Fitting a minibinder to a four helix bundle

An arginine, with its long flexible stem and positively charged tip, sits in a loop of our target, a four helix bundle protein from Ignavibacteriota. The sequence used may be just one domain of that protein.

Target sequence: MPLIKSFEELDIWKRGRLLCTTVYRASRRDLFVRDFALRDQLRRAVLSVPLNIAEGFGRRSKREFRRFLLIAHGSLAEVQTCLYIALDLQHFEQEEFKMLYDESEELSRMISGLVSRLEA

Starting binder, 70 residues: DYFDEIVAGLPEDLRKELYKLKKKIEEAVENGGKKEIRKRFNELLEYVRKHNISEDFEDFIELHKELALQ

Folding the sequences together gives this model.
């Protein structure tokens, strides 16, 4: 296999993409879709994750990729906070919250691990 | 391809050696373990550093080394 050619090959990007589509579907429910402020915050935060991974990779440097990964990592903390608030407002049942939270946490750990390996 | 882009601007003897080193990395990723992959990437990095090719190219190679070892 040649060197990795595109951000689509990165597991963290693939997981970020899936988290986005899952969050968008979950936030389309009647009561949740009408909670404009929370819905928009959650969607913006989760979109930021794969977007920053892709942009950082496109910069073609270890230093820049690390910087953008840190931004994506911060966006996952924002996602997690919005998920808690959505749970508190009963937009999610416990099982759905746990699934989304666990996936966001696993992605956060993967990004953190990669950031550590890229330290300059 | 950024590798090809950088290498195209170099003298032929450097270009030939860099493609040889890249091929060894590709073989290590295909058939080798993490120890062999790390070794071949480090050989490329040493060559790039020795010839002062570019800090940006060095960074690119280091990124891909870590991705291959993931």
């Amino acid at each position: 296999m040649p060197l990795i050619k595109s951000f689509e090959e990165l597991d963290i990007w693939k997981r970020g993409r899936l988290l986005c589509t899952t969050v968008y579907r979950a936030s389309r429910r009647d009561l949740f879709v009408r909670d404009f402020a929370l819905r928009d915050q959650l969607r913006r935060a989760v979109l930021s994750v794969p977007l920053n991974i892709a942009e950082g990779f496109g910069r073609r440097s270890k230093r820049e990729f690390r910087r953008f990964l840190l931004i994506a990592h911060g966006s996952l903390a924002e996602v997690q906070t919005c998920l808690y608030i959505a749970l508190d407002l009963q937009h999610f049942e416990q099982e759905e919250f746990k699934m989304l939270y666990d996936e966001s946490e696993e992605l956060s750990r993967m990004i953190s691990g990669l950031v550590s390996r890229l330290e300059a | 391809d950024y590798f090809d882009e950088i290498v195209a601007g170099l003298p032929e003897d450097l270009r030939k050696e860099l493609y040889k080193l890249k091929k060894k990395i590709e073989e290590a990723v295909e058939n080798g373990g993490k120890k062999e992959i790390r070794k071949r990437f480090n050989e490329l990095l040493e060559y790039v550093r020795k010839h002062n090719i570019s800090e940006d190219f060095e960074d690119f190679i280091e990124l891909h080394k870590e991705l291959a070892l993931q």

All structures and binding effects here come from prediction, with nothing measured in a laboratory. Each step mutates the binder and compares the result with the template, the best design so far. The first template is the starting binder, which cannot be placed reliably on the target.

Problem: In step 1, does Asp59Ser, in the binder's fourth helix, favour binding or disfavour it?

Solution: Neither, the prediction suggests. Trading a carboxylate for a small hydroxyl leaves the binder without a dependable position, and the template stays.

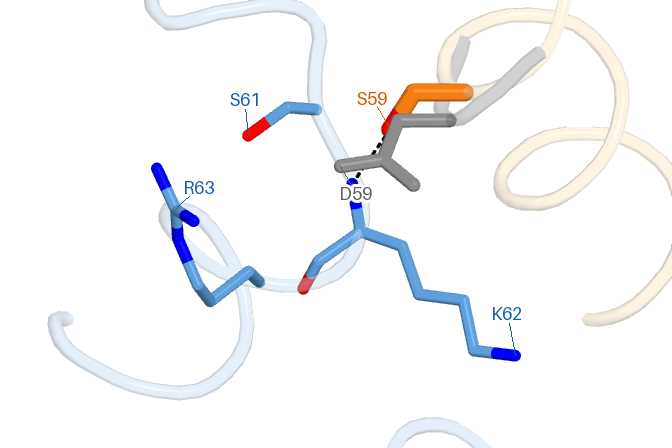
Asp59Ser near target Ser61, Lys62 and Arg63, with the old side chain gray, the new one orange and target residues blue. Throughout, dashed lines are the polar contacts of just the one model drawn; some don't hold up in repeat predictions, and the text doesn't count them.

Problem: Does His64Asn, also in helix 4, weaken or strengthen binding?

Solution: Predicted binding is steady. A small amide replaces the ring, but the placement remains uncertain and the mutation is set aside.

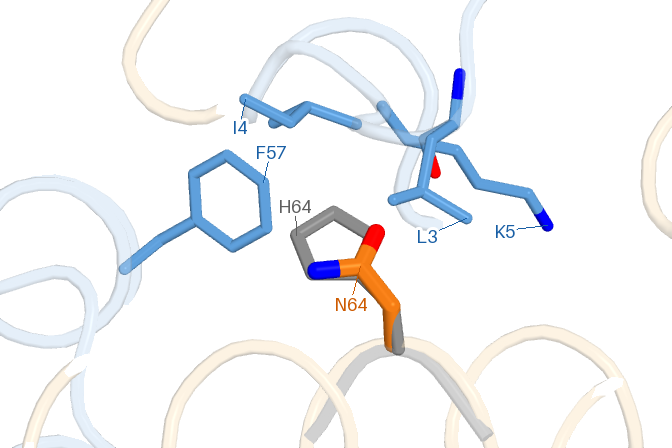
His64Asn with target Leu3, Ile4, Lys5 and Phe57.

Problem: Suppose the budget covers only variants that improve binding. Does Glu5Gln, in helix 1, qualify?

Solution: It doesn't; computed binding is flat. Removing the charge while keeping the shape does not settle the binder on the target.

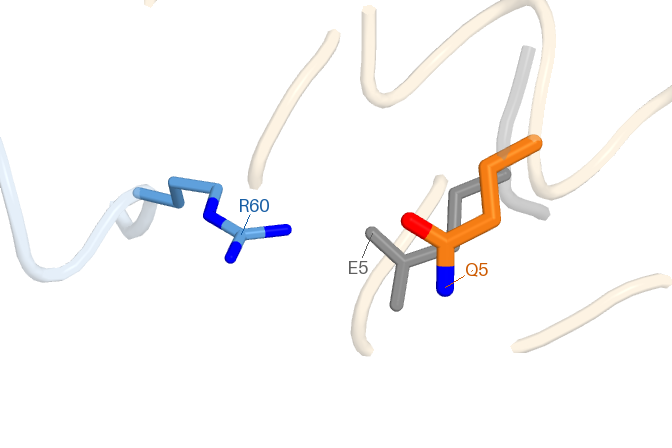
Glu5Gln with target Arg60.

Problem: Step 4 combines Tyr2Ile in helix 1 with Asp59Glu and Leu63Glu in helix 4. Is this a stronger binder, a weaker one, or no change?

Solution: A weaker binder, as modelled, so the template stays. An aromatic ring is lost, an acid lengthened and a hydrophobic side chain made charged. Neither design docks convincingly, and no single mutation can be blamed.

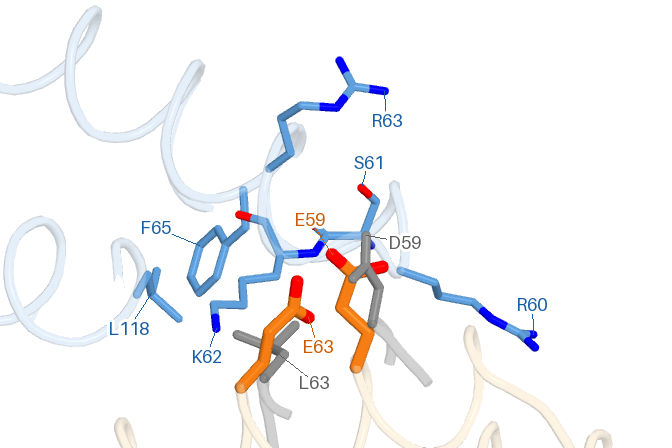
Leu63Glu and Asp59Glu with target Arg60, Ser61, Lys62 and Phe65.

Problem: What does Ile25Lys, in helix 2, do to the interaction?

Solution: It is predicted to loosen it, and is dropped. A charge in place of a hydrophobic side chain could disturb the fold or a binding surface, but there are no trustworthy contacts to show which.

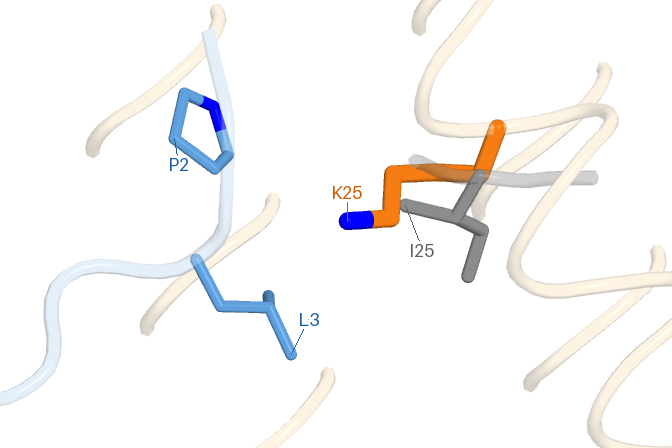
Ile25Lys with target Pro2 and Leu3.

Problem: Would a variant with Glu26Lys in helix 2, plus Glu62Asn and Leu63Glu in helix 4, bind better or worse than the template?

Solution: Worse, by prediction, and it is discarded with its placement still unresolved. Leu63Glu also appears in step 4, which makes it a suspect, though neither step isolates it.

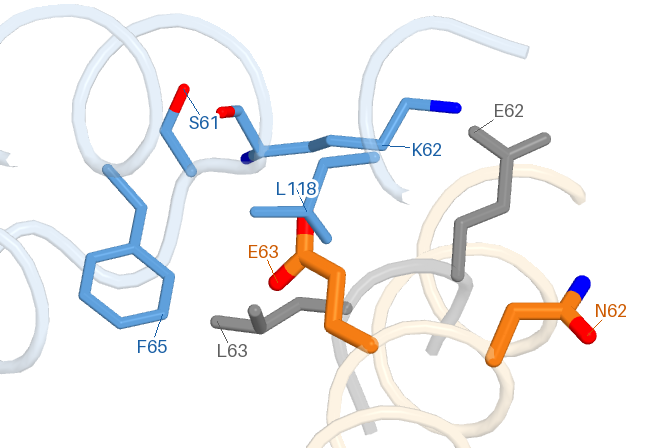
Leu63Glu and Glu62Asn with target Ser61, Lys62, Phe65 and Leu118.

Problem: Does His64Tyr favour binding or disfavour it?

Solution: Neither, it seems from the model. The larger ring does no more than asparagine to locate the binder, so the starting design remains the template.

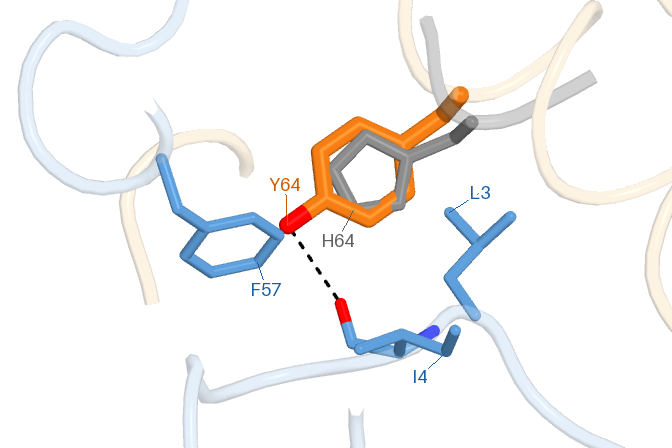
His64Tyr with target Leu3, Ile4 and Phe57.

Problem: Does Lys22Phe, in helix 2, weaken or strengthen binding?

Solution: It strengthens predicted binding and becomes the template. The binder now takes a definite position, with Phe22 against the target's Met1 and Pro2. A flat, nonpolar ring probably suits this hydrophobic chain end better than a flexible, charged lysine.

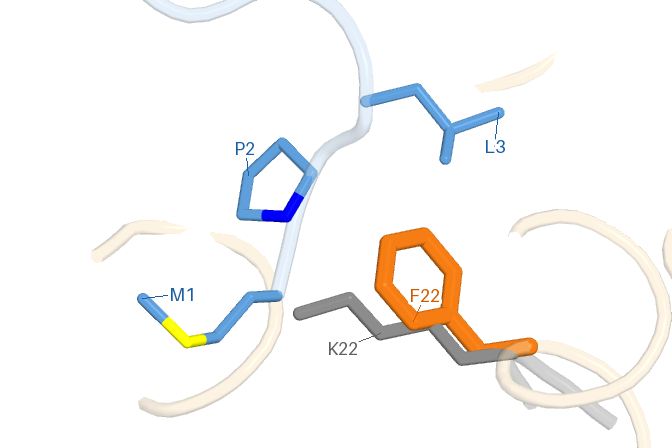
Lys22Phe with target Met1, Pro2 and Leu3.

Problem: If only improvements earn a place in the budget, does Asp59Asn qualify?

Solution: It doesn't; modelled binding goes down. In the template, Asp59 hydrogen bonds to the target's Ser61 and to the backbone of Lys62, and also leans against that lysine. With asparagine, the whole placement becomes uncertain again. The neutral amide is a weaker acceptor, and the interface may depend on those bonds at this stage.

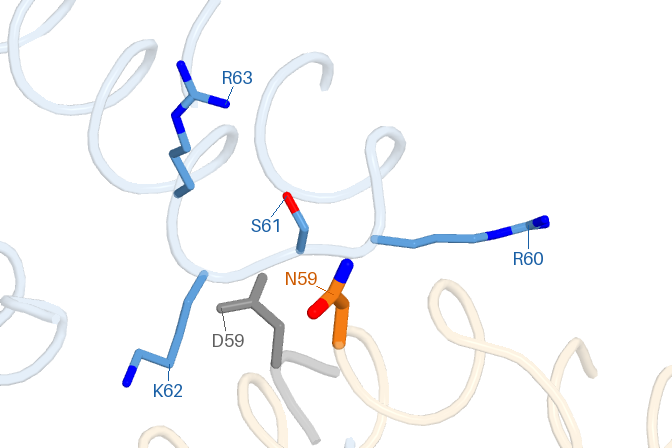
Asp59Asn with target Arg60, Ser61, Lys62 and Arg63.

Problem: Sort Phe60Trp, in helix 4, as stronger, weaker or unchanged.

Solution: Stronger, as computed, and it is carried forward. Phe60 touches the target's Pro2 and Arg60, while Trp60 keeps only the arginine. Binder Val29 takes over from Phe22 at Pro2, and binder His64 and Leu67 lose touch with target Ile4. The broader indole may be a better partner for arginine, but this reshuffling does not clearly explain the gain.

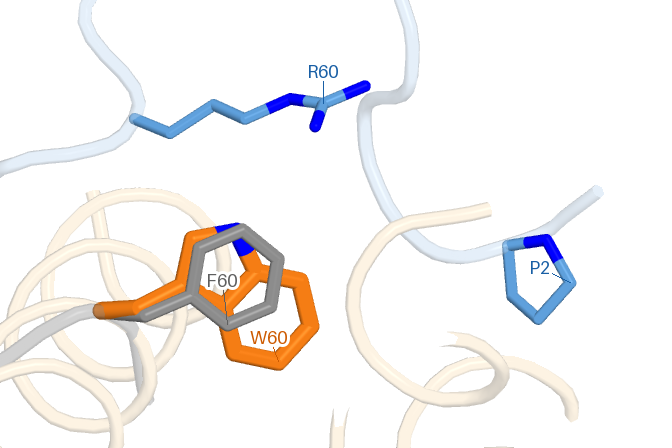
Phe60Trp with target Pro2 and Arg60.

Problem: What does Glu66Phe, further along helix 4, do to the interaction?

Solution: It tightens the predicted interaction greatly, giving a new template. Glu66 lies against the target's Arg117 and Leu118, forming a salt bridge with the arginine. Phe66 gives up the bridge but keeps both neighbours and reaches Lys62 and Leu114 too. Leucines and the stems of basic residues make a largely nonpolar patch, which plausibly rewards a ring more than a charge.

Elsewhere, binder Trp60 gains a backbone-to-backbone hydrogen bond with target Arg60, and binder Leu63 settles against Arg60 and Ser61. The binder loses Asp59's hydrogen bonds and a salt bridge from Glu5 to Arg60.

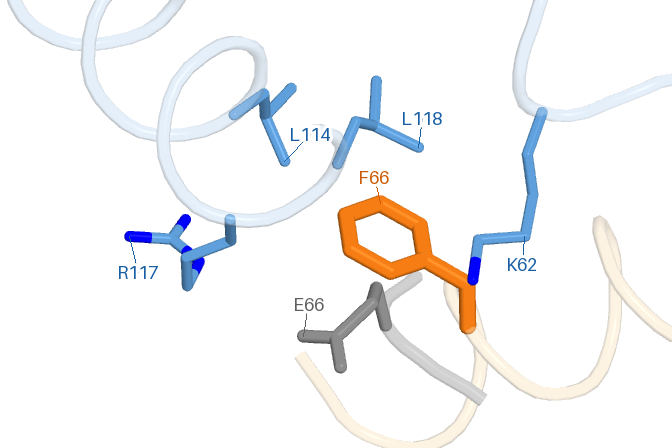
Glu66Phe with target Lys62, Leu114, Arg117 and Leu118.

Problem: Would Glu62Trp, a turn earlier in helix 4, bind better or worse than the template?

Solution: Far worse, in the prediction, so it is not kept. Glu62 only grazes the target's Lys62, whereas tryptophan spreads over Lys62, Arg117 and Leu118, and the binder shifts. Binder Asp59 and Gln70 gain hydrogen bonds, but Trp60 loses its backbone bond, Val29 leaves target Leu3, and Leu63 leaves target Ser61. The bulky ring may crowd the patch Phe66 already occupies.

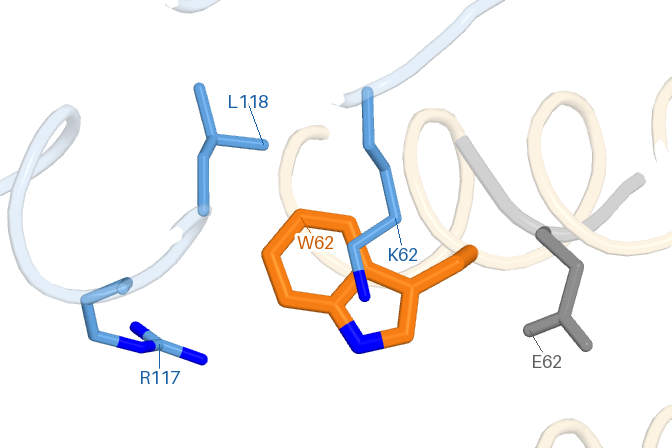
Glu62Trp with target Lys62, Arg117 and Leu118.

Problem: Step 13 makes Asp56Glu, Asp59Ser and His64Ile together in helix 4. Do they favour binding or disfavour it?

Solution: They favour it, as modelled, and all enter the template. Asp56 only brushes target Arg60, while the longer Glu56 lies along it and forms a salt bridge. Ser59 keeps the aspartate's contact with target Ser61 and adds a hydrogen bond to Arg60's backbone. Ile64 gives up histidine's bond to the target's Ile4 backbone and its contact with Phe57, just skimming Leu3 and Ile4.

Target Lys5 also gains a salt bridge with binder Asp1 and contacts with Phe22 and Trp60, while binder Gln70 leaves target Leu114. The credit belongs to the set, since Asp59Ser alone was neutral in the starting design and the others are untested singly.

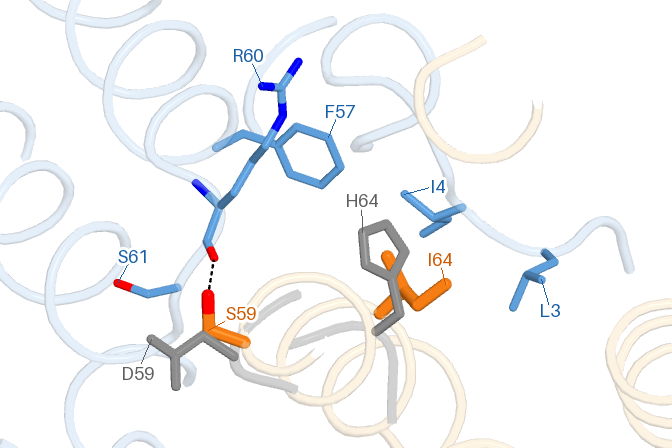
Asp59Ser and His64Ile with target Leu3, Ile4, Phe57, Arg60 and Ser61.

Problem: Does Tyr2Leu, in helix 1, weaken or strengthen binding?

Solution: It weakens computed binding, and tyrosine stays. Both side chains rest on target Arg60, so the contacts alone do not explain the loss. An aromatic face may suit the arginine's flat, charged tip better than an aliphatic group does.

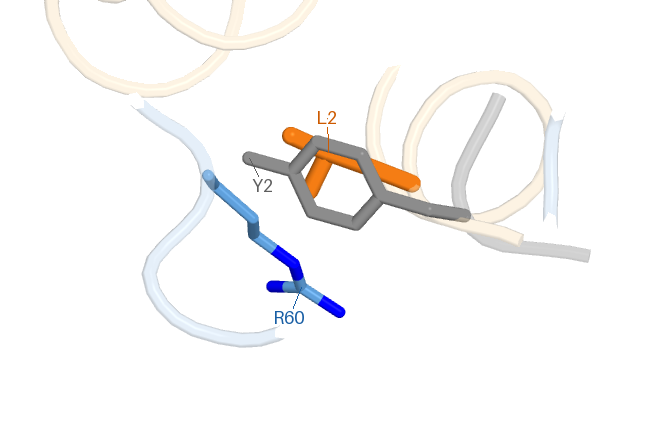
Tyr2Leu with target Arg60.

Problem: With funds for improved binders only, does Ile64Asp qualify?

Solution: It doesn't; predicted binding falls steeply. Where isoleucine makes only light contact, aspartate presses against the target's Pro2 and Leu3 and hydrogen bonds to the backbone of Leu3 and Ile4. Binder Phe3 and Phe22 pick up target Met1, and Trp60 picks up Pro2, but Phe22 loses Leu3 and Lys5, and the Asp1 salt bridge breaks. Burying a charge beside this hydrophobic segment, and rearranging the contacts around it, probably costs more than the new bonds repay.

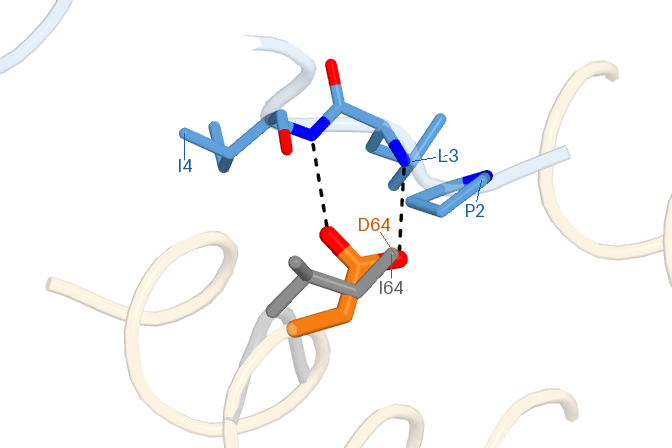
Ile64Asp with target Pro2, Leu3 and Ile4.

Problem: Which bin takes Phe66Ala: stronger, weaker or no change?

Solution: Much weaker, by prediction, so Phe66 remains. Alanine retains target Lys62 but cannot reach Leu114, Arg117 or Leu118, and a new contact from binder Leu67 to Leu114 does not compensate. Together with step 11, this suggests the patch needs a large nonpolar side chain.

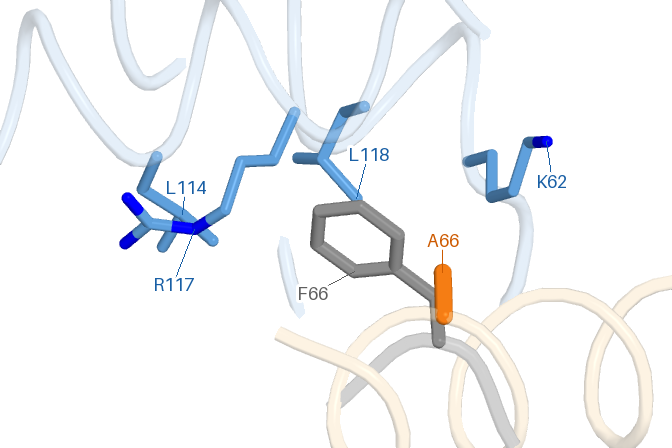
Phe66Ala with target Lys62, Leu114, Arg117 and Leu118.

Problem: What does Leu63Ser, in helix 4, do to the interaction?

Solution: It loosens the modelled interaction severely and is rejected. Leu63 nestles among the target's Phe57, Arg60, Ser61, Lys62 and Phe65. Serine offers only a hydrogen bond to the Lys62 backbone, probably leaving a hydrophobic hollow unfilled. The earlier losses involving Leu63Glu are consistent with this reading.

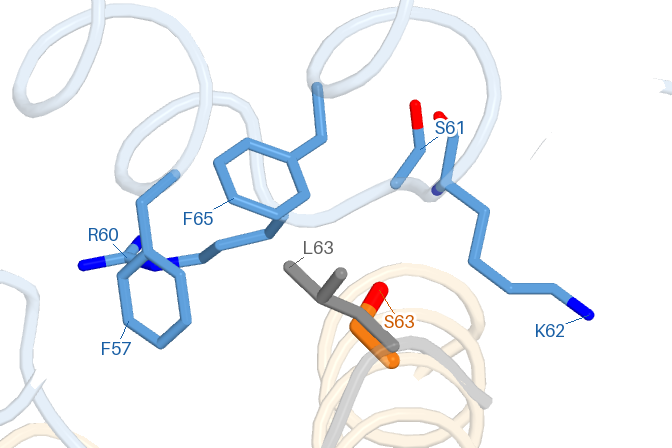
Leu63Ser with target Phe57, Arg60, Ser61, Lys62 and Phe65.

Problem: Would Phe41Leu, in helix 3, bind better or worse than the template?

Solution: Worse, the model predicts, so the template stands. Phe41 meets target Leu3, while leucine makes no lasting contact with the target. It appears to lack the reach, despite being hydrophobic.

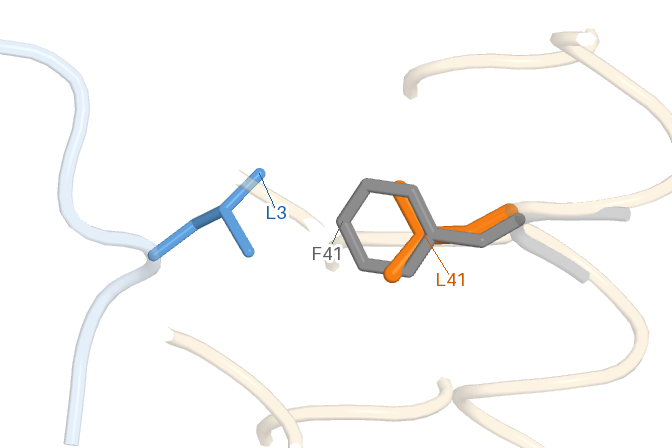
Phe41Leu with target Leu3.

The best design is the template from step 13, carrying Lys22Phe, Asp56Glu, Asp59Ser, Phe60Trp, His64Ile and Glu66Phe. It is predicted to bind far better than the start, with a confidently modelled interface.

Final sequence: DYFDEIVAGLPEDLRKELYKLFKKIEEAVENGGKKEIRKRFNELLEYVRKHNISEEFESWIELIKFLALQ

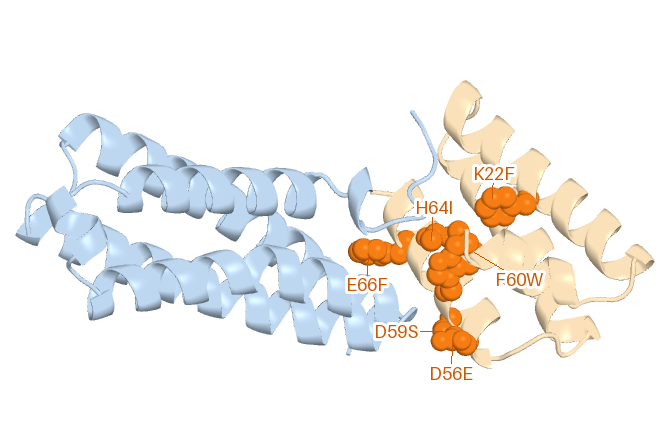
The final complex, with the target pale blue, the binder pale orange and side chains that differ from the start as orange spheres.

For this target, the predictions favour hydrophobic anchors on helix 4. These are a leucine at binder position 63, between target Phe57 and Phe65, and a large nonpolar ring at 66, over Lys62, Leu114, Arg117 and Leu118. Alongside them, binder Leu67 covers target Leu10 and Phe57, and Gln70 hydrogen bonds to Arg117.

Around target Arg60, they favour aromatic side chains at binder positions 2 and 60, with Glu56 and Ser59 as polar partners supported only as part of a set. At the target's N terminus, they favour a nonpolar cradle for Leu3, made of binder Phe22, Ile25, Val29 and Phe41, while binder Asp1 and Glu26 pair with target Lys5.

The changes to avoid, on these predictions, are shrinking the side chains at binder positions 41, 63 and 66, putting lysine at 25 or aspartate at 64, and adding tryptophan's bulk at 62. New contacts and hydrogen bonds appear to be a poor trade when they displace the existing hydrophobic fit.